Engineer: The target is the UPF0102 protein IAB91_04435 from Bacteroidales: MDGKAKKKTGKEGEDEACRFLIDKGHTILERNWRSGHLEIDIISMDMDGIHFVEVKTRRPPMQGNPEESVTAGKQRRIAAAAARYLATRQGRAIGDMECMFDIISIIITGDGDKTVRYYPAAYYPVFV

The starting design is a 68-residue minibinder: MTREEKIKEYEKIEFALYAARKYLNQQAGLTKEDGNDQEKLAKIAAAISTVEALMDEVKAIIDYLESQ

Modelled complex:
């Protein structure tokens, strides 16, 4: 029961994040990209370069600190995932392009309204 | 240019085609959601096929250069 509700909320948030990025002129390259246990929620591209996007979705009552950022441990895992993507055949060609690590925060209210906050280049892992 | 430098340049073209295919698929999805215009969808599908054919040709160039 809780697992199905969390999956639905997470999928709803990722769908909204993709729609938001498309509206901002991004091309979605990958969703839920996985390599082993490493995962990237969204990989997109715009005129500035490649974006590795973490999606944080919440429903009221709020569970967690509003100013919470991606932890150092999570940043390291996402950077490792990005490095693996960049090592793939498609990714090797983009080694000269700017790579950015973004956060999208989505709050879904009970009436179905969605608040989207986009934090482009929210953090800078070591390999950029 | 060295052989390795030539390969790297063709790999950039390969990525550009991969990204174009992703964009065209995205446009097809948006078209289905917004009125499901079948004539537009057919044109997008033809464009995707053309991009895929170009990706095959670029891969063949890379494979040839790697075999040298």
């Amino acid at each position: 029961m809780d697992g199905k509700a969390k999956k639905k909320t997470g999928k709803e948030g990722e769908d909204e994040a993709c729609r938001f990025l498309i509206d901002k002129g991004h091309t979605i390259l990958e969703r839920n990209w996985r390599s082993g246990h490493l995962e990237i929620d969204i990989i997109s591209m715009d005129m500035d370069g490649i974006h590795f996007v973490e999606v944080k979705t919440r429903r009221p009552p709020m569970q967690g600190n509003p100013e919470e950022s991606v932890t150092a441990g999570k940043q390291r895992r996402i950077a490792a995932a990005a490095a693996r993507y960049l090592a793939t055949r498609q990714g090797r060609a983009i080694g000269d392009m700017e790579c950015m690590f973004d956060i999208i925060s989505i709050i879904i209210t009970g009436d179905g309204d969605k608040t989207v906050r986009y934090y482009p280049a929210a953090y800078y892992p070591v390999f950029v | 240019m060295t052989r390795e430098e030539k390969i790297k340049e063709y790999e950039k073209i390969e990525f550009a085609l991969y990204a174009a295919r992703k964009y065209l698929n995205q446009q097809a999805g948006l078209t289905k959601e917004d009125g499901n215009d079948q004539e537009k969808l057919a044109k997008i599908a033809a464009a995707i096929s053309t991009v895929e054919a170009l990706m095959d040709e670029v891969k063949a160039i890379i494979d040839y250069l790697e075999s040298q």

How does it sit on the target?

Analyst: All structures and binding effects here come from computed models of the complex, not from measurements. The binder lies mainly along its first helix. Its Phe15 and Ala19 meet a hydrophobic area around target Met45, while its Tyr18, Lys22 and Gln26 follow the target strand carrying Ile28, Leu29 and Glu30. Binder Glu14 and part of the second helix face Arg89, on a target helix.

Engineer: Suppose Lys59Ser is introduced into the binder. What happens to its binding?

Analyst: It likely improves. Lys59, on the second helix, holds a positive charge near target Arg89. Serine instead forms hydrogen bonds with that arginine, including one involving backbone. Both those bonds and the relief of repulsion plausibly help. This variant becomes the reference, the best design so far, on which the next step builds.

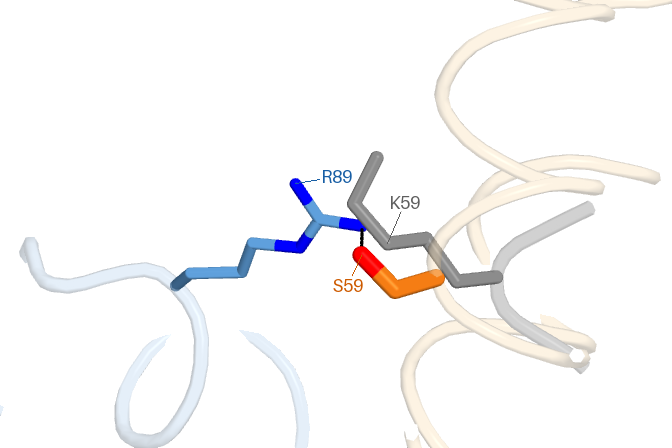
Lys59Ser beside target Arg89, with the old side chain gray, the new one orange and the target's residues blue. Each close-up shows one of several predicted models, with close polar atoms joined by dashes; the text counts only contacts that most of the models share.

Engineer: With Glu11Asp, does the binder become less sticky toward the target?

Analyst: Yes, it is predicted to be far less sticky. Glu11, on the first helix, forms a salt bridge with target Arg92, and the variant has no reliable placement on the target. Aspartate keeps the charge but is one carbon shorter, so reach may matter in this particular design, though that is only an inference. Glu11 stays.

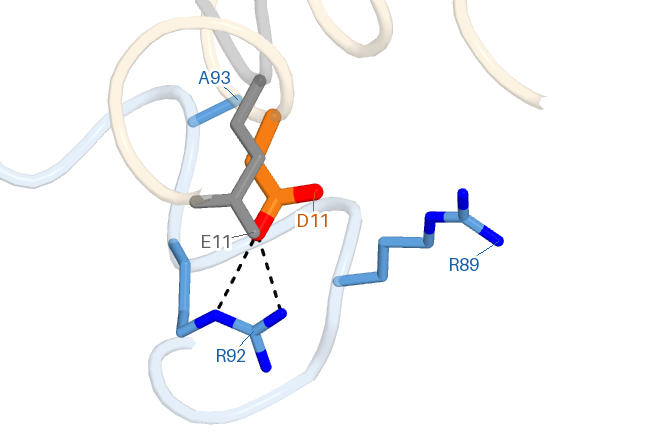
Glu11Asp with target Arg89, Arg92 and Ala93.

Engineer: Is Lys22Ile + Ile62Glu predicted to strengthen or weaken binding?

Analyst: To weaken it greatly, leaving no convincing complex. Binder Lys22 lies against target Leu29, hydrogen-bonds to its backbone and pairs with target Glu30. Isoleucine cannot supply either polar contact. On the binder's second helix, Ile62 rests against target Arg89, and glutamate makes that hydrophobic position charged. Either substitution could be responsible, and neither is kept.

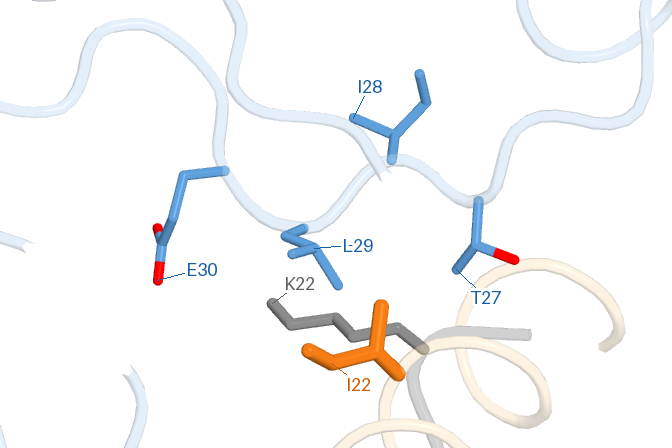
Lys22Ile with target Thr27, Ile28, Leu29 and Glu30.

Engineer: What would Lys22Arg do on its own?

Analyst: It would probably weaken binding sharply. Arginine preserves the positive charge facing target Glu30, yet the binder's position becomes uncertain. Its broad, flat end may not fit where lysine's compact amine reaches both Glu30 and the target's Leu29 backbone. Charge alone seems insufficient, and the reference keeps lysine.

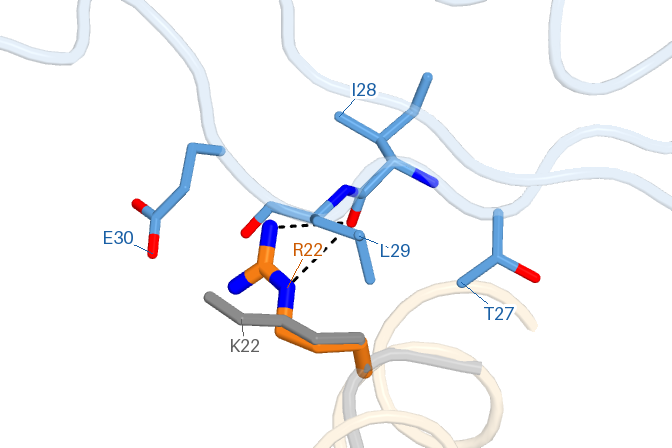
Lys22Arg beside the target strand from Thr27 to Glu30.

Engineer: Does Glu14Asp + Lys22Trp make the binder less sticky?

Analyst: Yes, much less in the prediction, and the pair is dropped. Aspartate shortens the binder side chain that forms a salt bridge with target Arg89, while tryptophan puts a bulky, uncharged ring where lysine pairs with target Glu30. No dependable bound structure emerges, and the two effects cannot be separated.

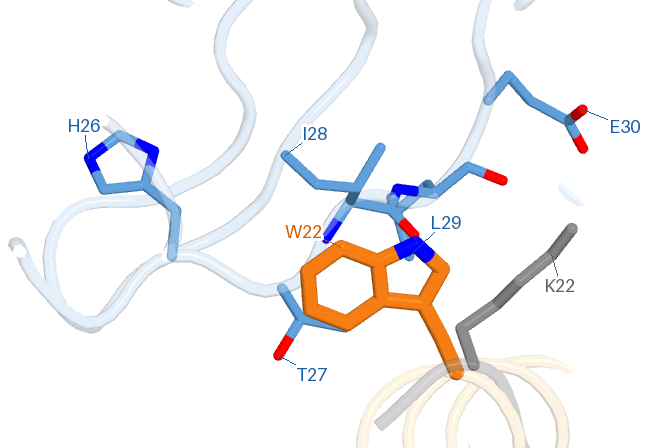
Lys22Trp, with the variant laid onto the reference's pose, near target His26 through Glu30.

Engineer: Does the prediction for Tyr18Leu point to stronger or weaker binding?

Analyst: Far weaker. Tyr18, midway along the first helix, fits against target Leu29 and Gln90 and hydrogen-bonds to target Glu30 and the Leu29 backbone. Leucine is hydrophobic too, but lacks the ring's reach and the hydroxyl, which may be why the variant finds no clear seat. Tyrosine stays.

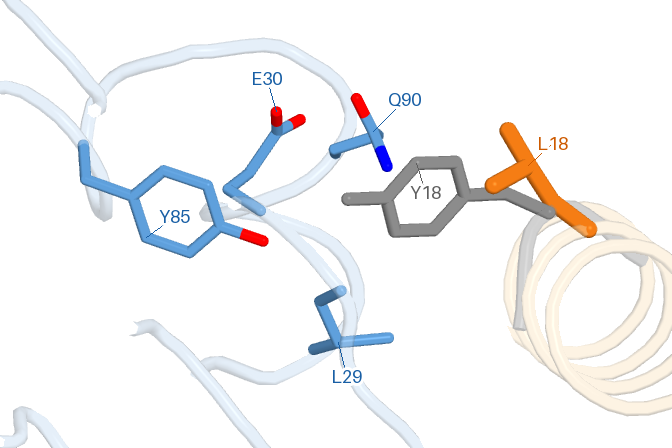
Tyr18Leu among target Leu29, Glu30, Tyr85 and Gln90.

Engineer: Suppose the next step is Gln26Glu. What happens?

Analyst: Binding probably falls steeply, with no trustworthy arrangement of the two chains. Gln26, further along the first helix, touches target Ile22 and hydrogen-bonds to the backbone of target His26 and Ile28. Glutamate has almost the same shape, but its charged end cannot donate a hydrogen bond. That suggests the target backbone needs the amide, which the reference retains.

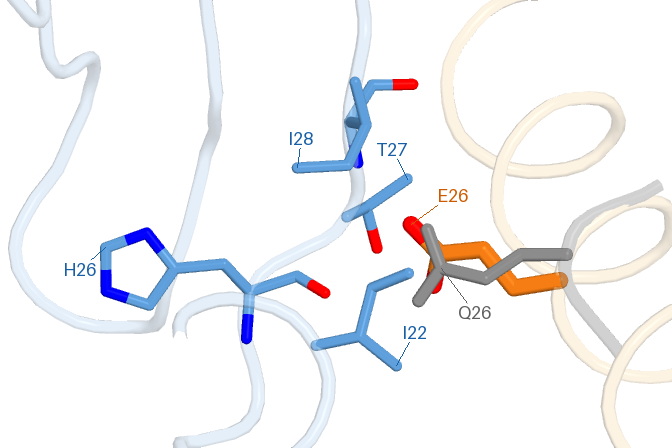
Gln26Glu, overlaid on the reference's pose, with target Ile22, His26, Thr27 and Ile28.

Engineer: With Glu14Tyr, is the binder less sticky?

Analyst: No, it is predicted to be stickier. This first-helix position gives up its salt bridge with target Arg89, but tyrosine still lies against that residue and also reaches target Gln90. Elsewhere, binder Glu11 gains packing against target Arg92, and binder Glu66 gains salt bridges with both arginines. The broader contact and new pairings may outweigh the lost bridge. This is the new reference.

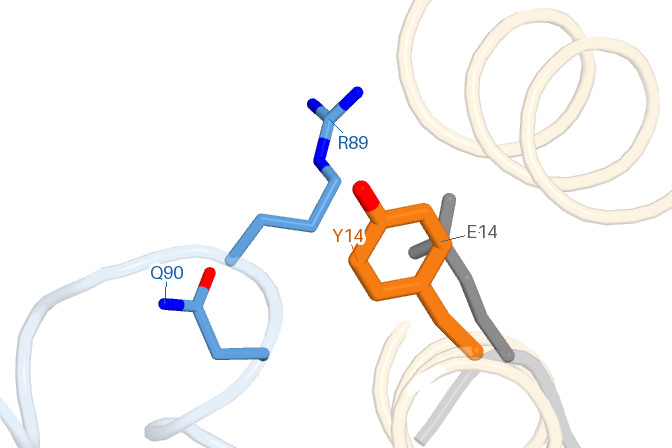
Glu14Tyr with target Arg89 and Gln90.

Engineer: Is Phe15Lys expected to strengthen or weaken binding?

Analyst: To weaken it severely. Phe15, on the first helix, nestles among target Leu29, Met45, Ile94 and Met97. Lysine removes the ring and would bring a charge into that oily patch, where shedding its water is costly. That probably explains why no credible complex appears. The reference is unchanged.

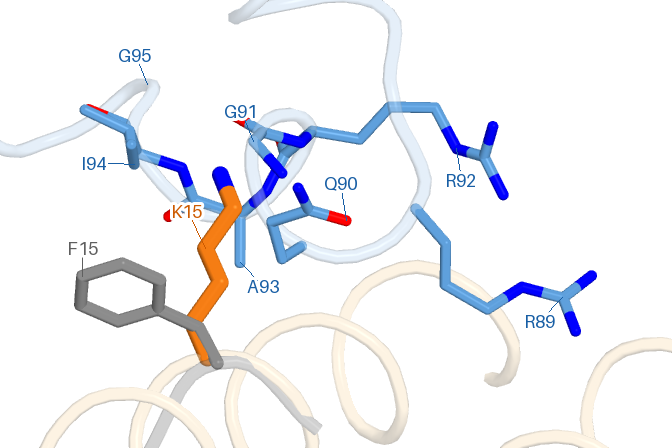
Phe15Lys, superimposed on the reference's pose, beside target Arg89 through Gly95.

Engineer: If Ile62Leu is introduced, what happens to binding?

Analyst: It likely improves, and the substitution is carried forward. Both side chains rest against target Arg89 from the second helix, so the contacts don't explain the gain. Leucine generally suits a helix better than isoleucine, which branches next to the backbone, and that might contribute.

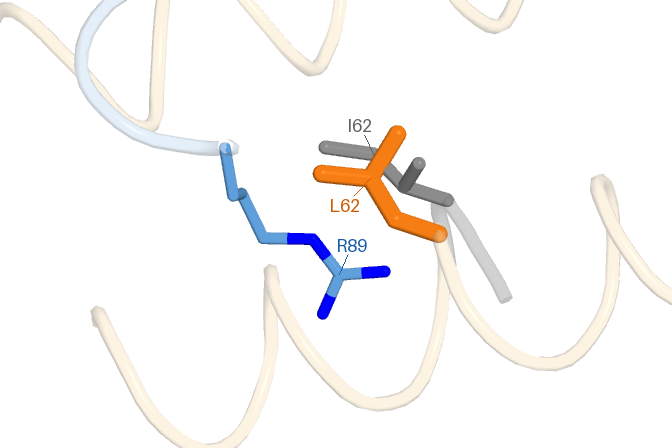
Ile62Leu beside target Arg89.

Engineer: Does the binder lose stickiness with Glu11Asp + Asp34Arg?

Analyst: No, it is computed to gain some, and the pair enters the reference. Binder Asp11 keeps the packing and salt bridge that glutamate makes with target Arg92. In the binder's loop, Asp34 has no steady target contact, while Arg34 just grazes target Asp23, perhaps adding some charge attraction. Glu11Asp fares badly in the earlier step, but the binder now also carries Tyr14 and Leu62, so the difference cannot be assigned to Arg34 alone.

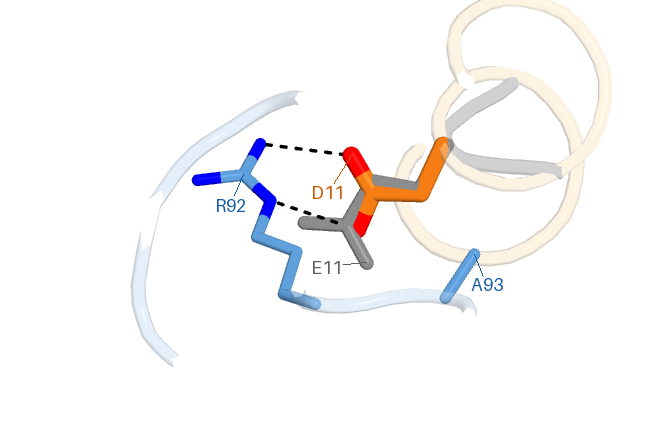
Glu11Asp with target Arg92 and Ala93.

Engineer: Which way is Leu30Val + Glu66Lys predicted to move binding?

Analyst: Toward much weaker binding, without a reliable docked position. Leu30, late in the first helix, contacts target Ile22, and valine may be too short to do so. Glu66, near the end of the second helix, pairs with target Arg89 and Arg92, which lysine would be expected to repel. Each is a plausible cause, but neither is isolated, and both are set aside.

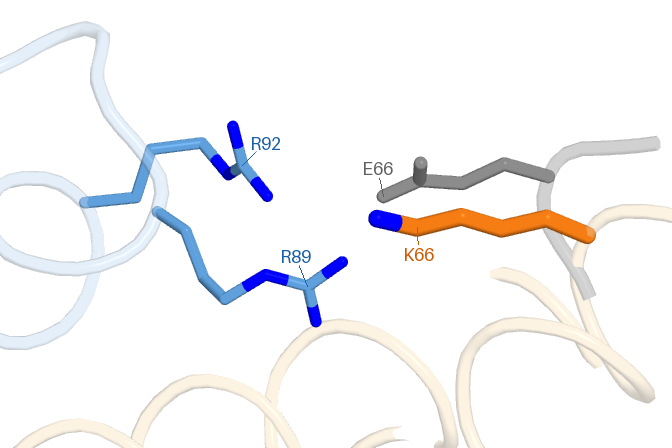
Glu66Lys with target Arg89 and Arg92.

Engineer: Suppose the binder carries Tyr23Gln. What then?

Analyst: Binding would probably weaken a great deal. Tyr23, on the first helix, only brushes target Thr27, yet with glutamine the binder can no longer be placed with confidence. So slight a contact doesn't account for the loss. Tyr23 stays.

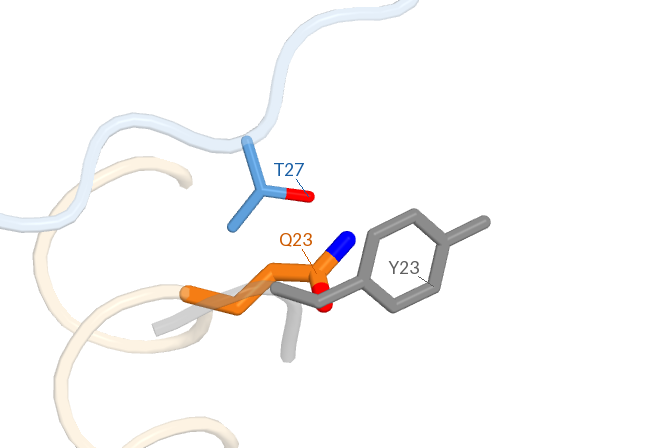
Tyr23Gln beside target Thr27.

Engineer: With Leu62Phe, does the binder become less sticky?

Analyst: Yes, its predicted hold is far poorer and its placement unresolved. Leucine fits against target Arg89, and a larger, rigid ring may crowd that space. Since isoleucine is also accommodated, the position seems to prefer a medium-sized aliphatic side chain. The reference keeps Leu62.

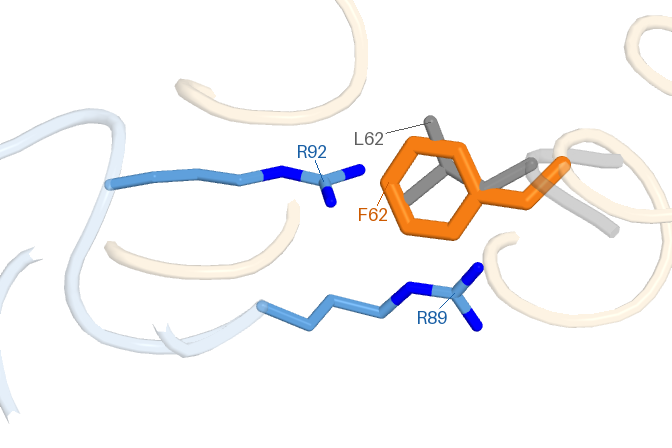
Leu62Phe, laid onto the reference's pose, with target Arg89 and Arg92.

Engineer: Is Tyr14Phe predicted to strengthen or weaken binding?

Analyst: To weaken it greatly, so it is not kept. Binder Tyr14 lies against target Arg89 and Gln90. Phenylalanine removes only the hydroxyl, yet no well-defined complex remains. The hydroxyl has no identified hydrogen bond to the target, so the contacts leave this unexplained. A polar tip, which glutamate also has, may suit these surroundings.

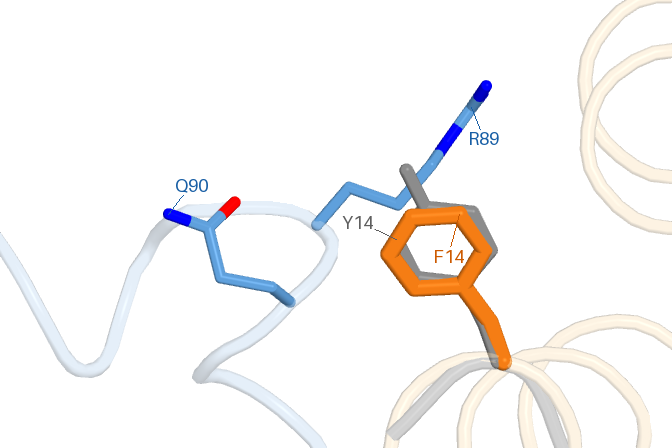
Tyr14Phe, overlaid on the reference's pose, with target Arg89 and Gln90.

Engineer: What would happen with Phe15Ile + Leu62Asp?

Analyst: Binding would likely be far weaker, with no dependable fit. Isoleucine offers less surface than binder Phe15 to target Met45, Ile94 and Met97. Aspartate could attract target Arg89, but gives up leucine's hydrophobic contact with it. Lost packing at either site could be the cause, and the reference stands.

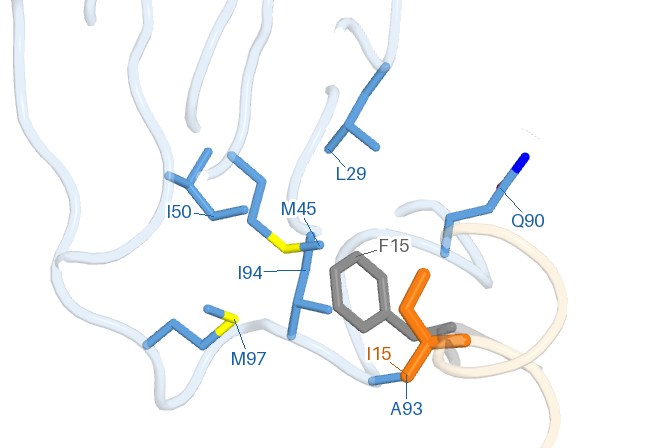
Phe15Ile among target residues including Leu29, Met45, Ile50, Ile94 and Met97.

Engineer: Which design ranks best overall?

Analyst: The one carrying Glu11Asp + Glu14Tyr + Asp34Arg + Lys59Ser + Ile62Leu. Its predicted binding is far better than the start's, and its interface is modelled with confidence. Its sequence is: MTREEKIKEYDKIYFALYAARKYLNQQAGLTKERGNDQEKLAKIAAAISTVEALMDEVSAILDYLESQ

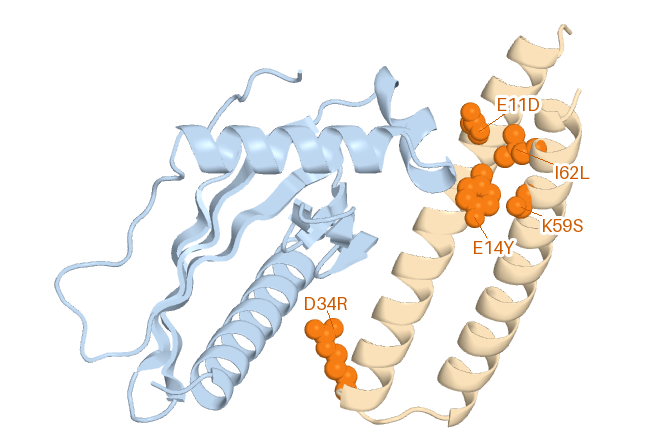
The whole final complex, with the target pale blue, the binder pale orange and the side chains that differ from the start as orange spheres.

Engineer: What does this target want from a binder?

Analyst: Along the binder's first helix, the predictions favor Phe15 in the hydrophobic patch of target Met45, Ile94 and Met97, and Leu30 against target Ile22. Between them they favor precise hydrogen bonding: binder Tyr18 to target Glu30 and Tyr85, binder Lys22 to target Glu30 and the Leu29 backbone, and binder Gln26 to the backbone of target His26 and Ile28.

Around target Arg89 and Arg92, they favor packing combined with negative charge. The binder supplies Tyr14 and Leu62 for packing, a small hydrogen-bonding Ser59, and salt bridges from Asp11, Asp63 and Glu66.

They disfavor lysine beside target Arg89 or in the hydrophobic patch, a bulky ring at binder position 62, and glutamine in place of binder Tyr23. They also caution against treating similar side chains as interchangeable, since Lys22Arg, Gln26Glu and Tyr14Phe each bring a large predicted loss.